Client: The target is a ubiquitin-like protease family domain protein from Hyphomicrobiales. Its site is mostly helical, a hydrophobic patch flanked by charged residues.

Target sequence: MGDKHIHRDYELLAEELRRDRPELAALTQFVDPLIAHYQLRFGAEPDMLRAFQRIVYDPNGNDTADFLFLPVNDAMDPNRLGTHWSLLLLDRHTRGEPIAYHYDSVRGHNHEAAAQLARRLRARLESPSMAQQRNSYDCGVFVVDGTRALVRRLAQGERPAHEPLHLDNLVANRRSLQSRLAHPGLG

Starting minibinder: GSKLRELFEEAEDAVRRGASASTIRKAIRKLLDYIDDNFDGKAFKPFSNYMYDTLDEYGANEENYSIDDYAYFVKFIRYFLYLYRPDSQLSLL

Modelled complex:
Amino acid sequence: MGDKHIHRDYELLAEELRRDRPELAALTQFVDPLIAHYQLRFGAEPDMLRAFQRIVYDPNGNDTADFLFLPVNDAMDPNRLGTHWSLLLLDRHTRGEPIAYHYDSVRGHNHEAAAQLARRLRARLESPSMAQQRNSYDCGVFVVDGTRALVRRLAQGERPAHEPLHLDNLVANRRSLQSRLAHPGLG
Amino acid sequence: GSKLRELFEEAEDAVRRGASASTIRKAIRKLLDYIDDNFDGKAFKPFSNYMYDTLDEYGANEENYSIDDYAYFVKFIRYFLYLYRPDSQLSLL
């Protein structure tokens, strides 16, 4: 399960959110894994800032994105991707005090990569808990199911600044992801 | 300028009409070659390498990929350039 599957499910989730919760959708961006990696983590600062602005600004030129979901790859080298994906939720509802919440299904594995991204985005880093994967290949499922769980909690009015949004009880469901990708639009 | 737009349109048209996989890959490769020759930047070269490797994977394992994979790939290249390029060059997309 790799970057293409995360991208595809993020497109589905964005469309579902626009349909079901348009007010939250207007505040939320799902960042493509390759954009997060190649442009936000490793781009020259002017290029990174330009890309970030285009991600958070709506068509009217207003910065509306309170929440960004950013997949994090374990590679510390701009020339390739590694083998592990984790999830970073950037909460910037207070624009001068962004906080990055990093969730990793292999605890600690992507800490250096997440810290690097948080520093470039000028965000404080926190590491709430996440259910741990038991195999070597489900990290992408944890990223997408973690994102979906956090979106549901945001939609219910929960906010990470009020109380940490731990994902201890997350159940990663590979079969559900496979079904969504085979039958887009079934929800 | 308008060459970039032509190359995107060629790739998009090949996908839309259901051309052969090899025809679509050839159009995408012309697009990538132009982008590689005309864009410079720290982030871009590693991503350019990723795009060529992806195209090579599509050719080497053609049975694993559909026309939707090619459509997505072209769409993503356009989006990456939209985020990457200075404002003075956005009109070329």

Consultant: All the structures and outcomes we discuss are computed, with no experimental check.

Client: What does the binder replacement R85L do?

Consultant: R85, in a loop, makes backbone hydrogen bonds with the target's R50 and R54. With leucine, predicted affinity rises sharply, and this candidate becomes the running best. Both bonds remain, so the gain may come from removing a positive charge near two target arginines.

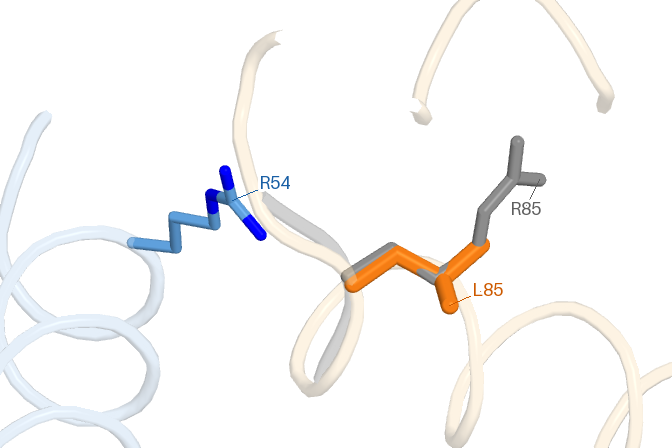
R85L beside target R54, with the old side chain gray, the new one orange and the target's residues blue. Only one of the repeated predictions is pictured each time, with dashes for its possible hydrogen bonds; the text follows the consensus of the predictions, so the two can differ.

Client: Building on that, what about F76Y+Y84G?

Consultant: Both sit in helix 4, F76 against the target's D32, L34 and I35, and Y84 against its D47. Predicted affinity is much lower. Y76 hydrogen-bonds to D32 but leaves I35, while G84 loses D47. Reduced packing or a helix loosened by glycine could be responsible, and the two replacements cannot be separated here.

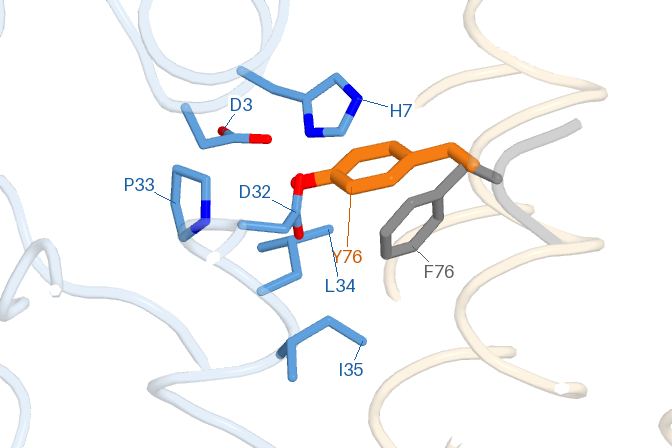
F76Y among target residues including D32, L34 and I35.

Client: How does Y50H+L83N fare?

Consultant: Y50, in helix 3, hydrogen-bonds to the target's D3 and K4. L83, in helix 4, nestles among the target's I35, A51, R54 and I55. The pair is predicted to be strongly deleterious. H50 loses both bonds, and N83 only grazes its neighbours, probably because a polar amide suits this greasy patch poorly. Either loss could matter.

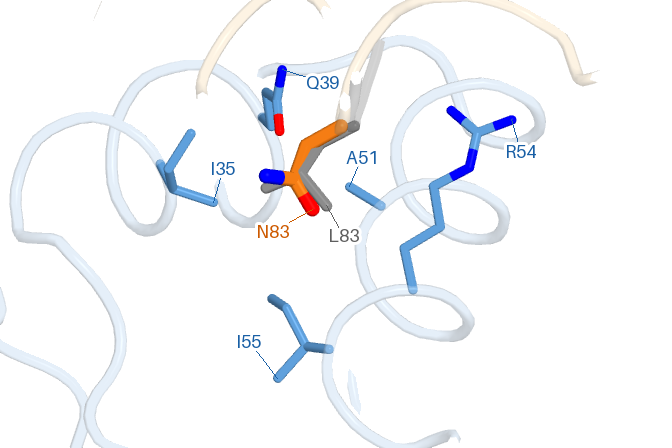
L83N with target I35, Q39, A51, R54 and I55.

Client: And L83F alone?

Consultant: Besides filling that patch, leucine makes a backbone hydrogen bond with target R54. Predicted affinity falls steeply with phenylalanine. The ring still reaches the target's I35, R54 and I55, but loses A51 and the hydrogen bond, and contacts elsewhere rearrange. It seems too bulky to sit as leucine does.

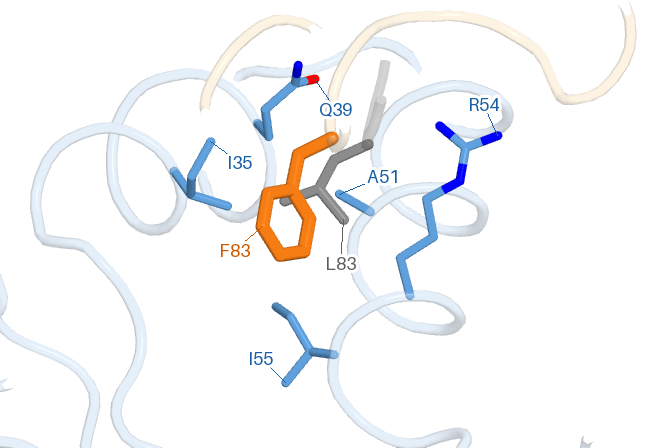
L83F amid target residues including I35, A51 and I55.

Client: What about the smaller L83V?

Consultant: It replaces the same leucine, which spans target I35 to I55, and predicted affinity is again far lower. Valine touches the target's I35, Q39 and A51 and keeps the backbone bond, but no longer rests against R54 or I55. Hydrophobicity alone is apparently insufficient without leucine's reach and shape.

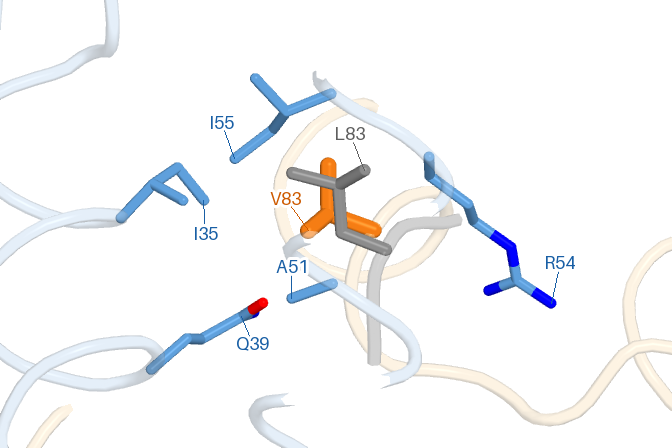
L83V facing target I35, Q39, A51, R54 and I55.

Client: What happens with F47I+F76G?

Consultant: F47, in helix 3, leans on target Y38, while F76 covers the target's D32, L34 and I35. This candidate's predicted affinity falls a long way. I47 meets L34 instead, G76 has no lasting contact, and the binder shifts position. Removing both rings plausibly takes away support that holds it in place.

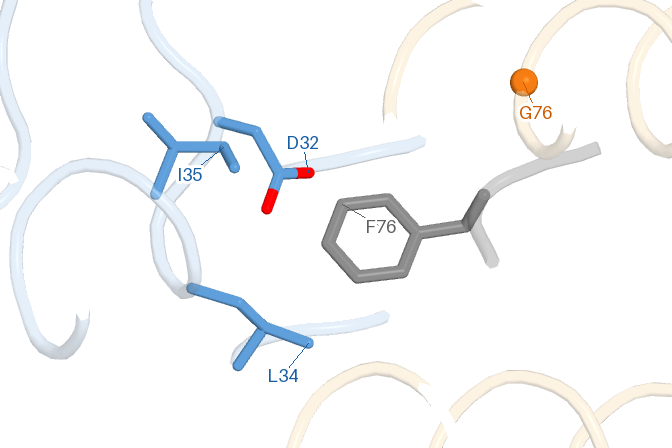
F76G near target D32, L34 and I35.

Client: And Y72I?

Consultant: Y72, in helix 4, lies against target H7. The replacement is predicted to be neutral and is not kept. Isoleucine only brushes the target's H7 and R8, and binder K75 loses its salt bridge to target E11. A new hydrogen bond from binder T54 to target K4 may compensate.

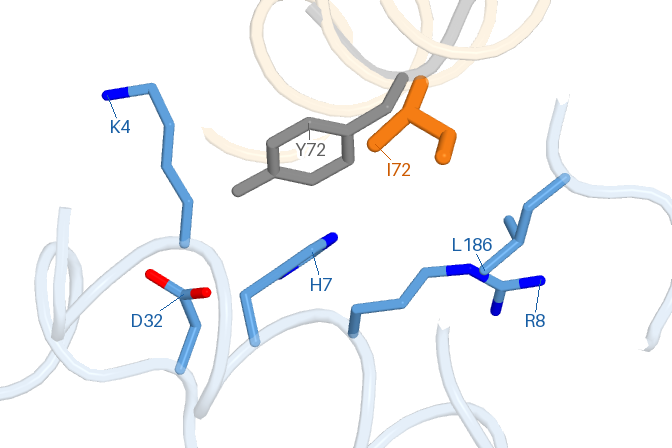
Y72I with target residues including K4, H7 and R8.

Client: How about F47T+L85E?

Consultant: F47 touches target Y38, and L85 has backbone bonds to the target's R50 and R54. Predicted affinity is far below that of the running best. T47 still meets Y38, but E85 keeps only the R54 bond. Glutamate forms no salt bridge despite the nearby arginines, though losing the ring at binder position 47 could also be costly.

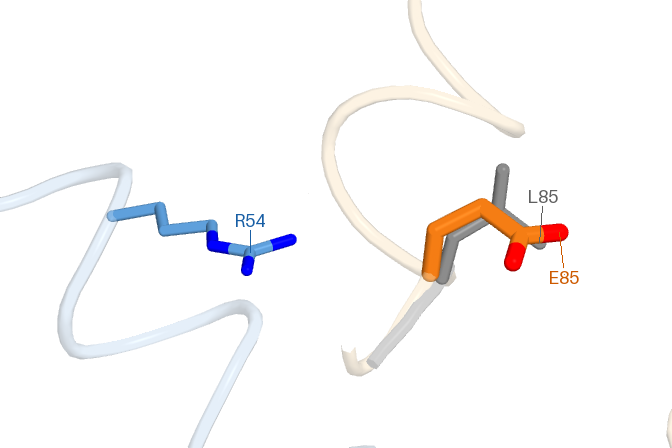
L85E next to target R54.

Client: What does L85F give?

Consultant: The starting point is that same loop leucine, bonded to target R50 and R54. Phenylalanine is predicted to be severely deleterious. The binder cannot be placed reliably, so there are no contacts to interpret. Perhaps the loop cannot accommodate a ring.

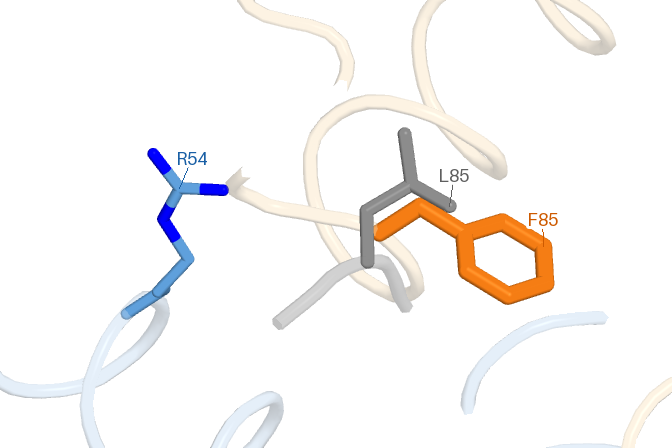
L85F alongside target R54.

Client: And Y72T+D87S?

Consultant: Y72 contacts target H7, and D87, in helix 5, forms a salt bridge with target R54. Predicted affinity is essentially unchanged, so the running best still carries only R85L. T72 hardly reaches H7, while S87 hydrogen-bonds to R54, and the bond from binder T54 to target K4 appears again. Neither the ring nor the charge seems essential.

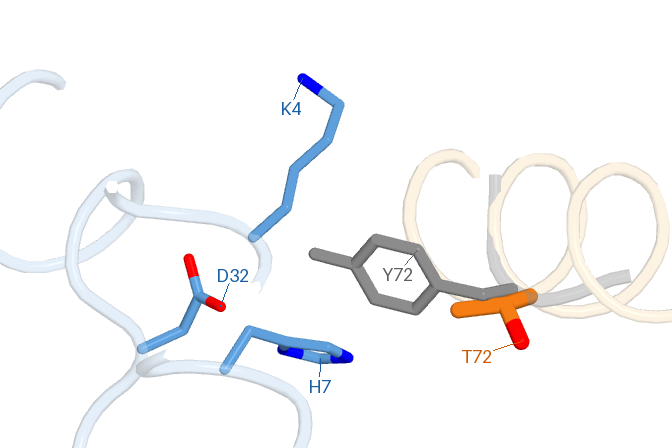
Y72T with target K4, H7 and D32.

Client: What comes of P46A+F76R?

Consultant: P46, in helix 3, touches the target's Y38 and P78, and F76 lies over its D32, L34 and I35. Predicted affinity rises, and both replacements join the running best. A46 retains Y38, while R76 keeps L34 and forms salt bridges with target D3 and D32. Arginine probably suits this acidic edge of the patch, offering a long stem for packing and a positive tip. Alanine may also steady the helix, so neither earns sole credit.

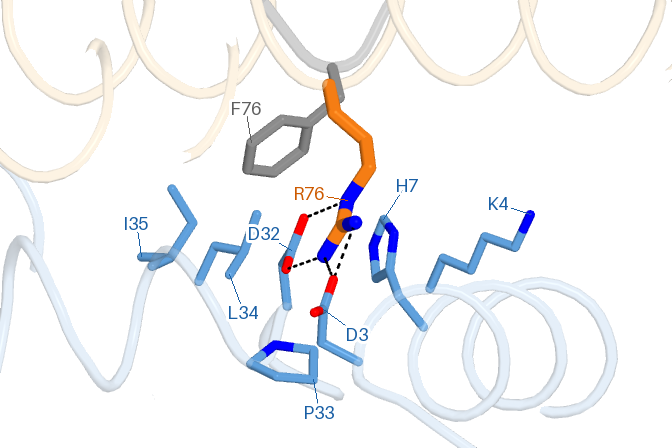
F76R among target residues including D3, D32 and L34.

Client: From there, what about F47L+L90Y?

Consultant: F47 now contacts the target's L34 and Y38, and L90, in helix 5, rests on target R54. Predicted affinity is lower. Both new side chains keep those partners, but other contacts disappear, including binder Y50 with target Y38 and binder Y79 with target I35. The altered shapes may disturb packing elsewhere.

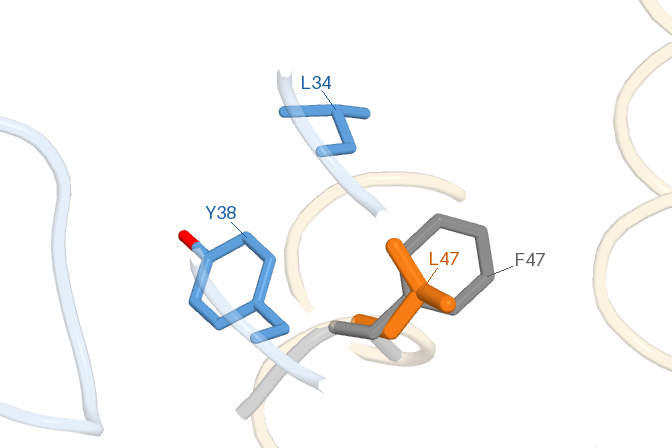
F47L beside target L34 and Y38.

Client: And F44L+S48L?

Consultant: Both are in helix 3, and neither touches the target consistently. The pair is predicted to be beneficial and is carried forward. The leucines also stay off the target, while binder Y84 moves from target D47 to Q39. The contacts do not explain the gain, although better helix stability or internal packing might.

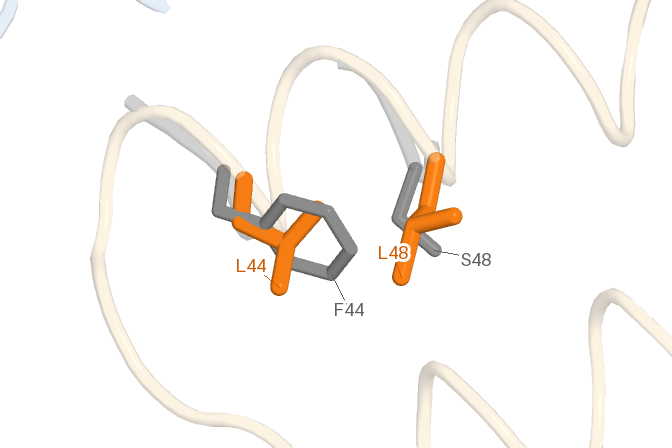
F44L+S48L, with no target residue close enough to draw.

Client: What does D69E+F80T do?

Consultant: In helix 4, D69 forms salt bridges with the target's K4 and R8. F80 lies across the target's I35, Y38 and Q39, with a backbone bond to Q39. Predicted affinity falls, so the running best stands. E69 preserves both bridges, whereas T80 retains only I35. That suggests the missing ring is the cost, though no candidate isolates it.

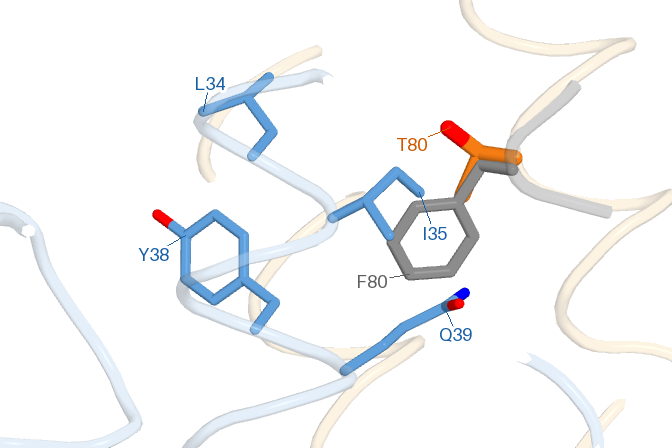
F80T with target L34, I35, Y38 and Q39.

Client: How does D87Q compare?

Consultant: D87 pairs its charge with target R54. Predicted affinity stays about level, and aspartate is retained. Glutamine hydrogen-bonds to R54, as serine does, so a neutral polar partner appears sufficient.

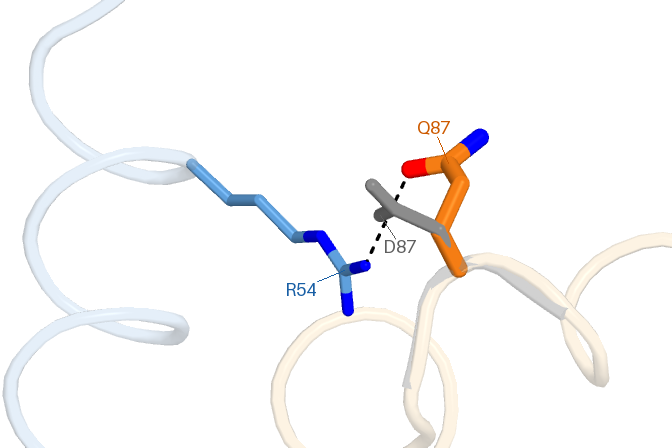
D87Q near target R54.

Client: Which candidate is best overall?

Consultant: The one carrying F44L+P46A+S48L+F76R+R85L, whose predicted affinity is far higher than the starting design's and whose interface is modelled confidently.

Its sequence: GSKLRELFEEAEDAVRRGASASTIRKAIRKLLDYIDDNFDGKALKAFLNYMYDTLDEYGANEENYSIDDYAYFVKRIRYFLYLYLPDSQLSLL

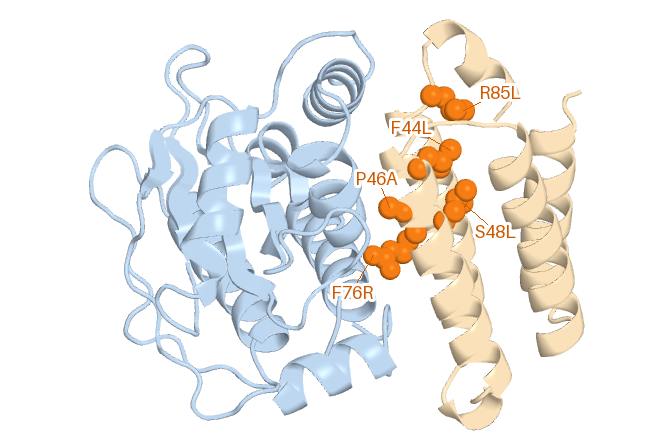
The whole final complex, target pale blue and binder pale orange, with side chains that differ from the start as orange spheres.

Client: So what does this target want from a binder?

Consultant: The predictions favor a closely fitted hydrophobic centre on binder helices 3 and 4. That means leucine at 83 against the target's I35, A51 and I55, and probably aromatic rings at 47, 50 and 80 around its L34, I35 and Y38. At the edges, they favor binder R76 facing target D3 and D32, in combination with binder A46, and leucine at 85 near target R50 and R54. Binder leucines at 44 and 48 are favored as a pair, away from direct contact.

Binder position 72 tolerates smaller side chains, and 87 accepts uncharged hydrogen-bonding ones. The predictions argue against valine or phenylalanine at 83, against arginine, glutamate or phenylalanine at 85 and, from paired replacements only, against glycine in helix 4 or shrinking the central aromatic residues.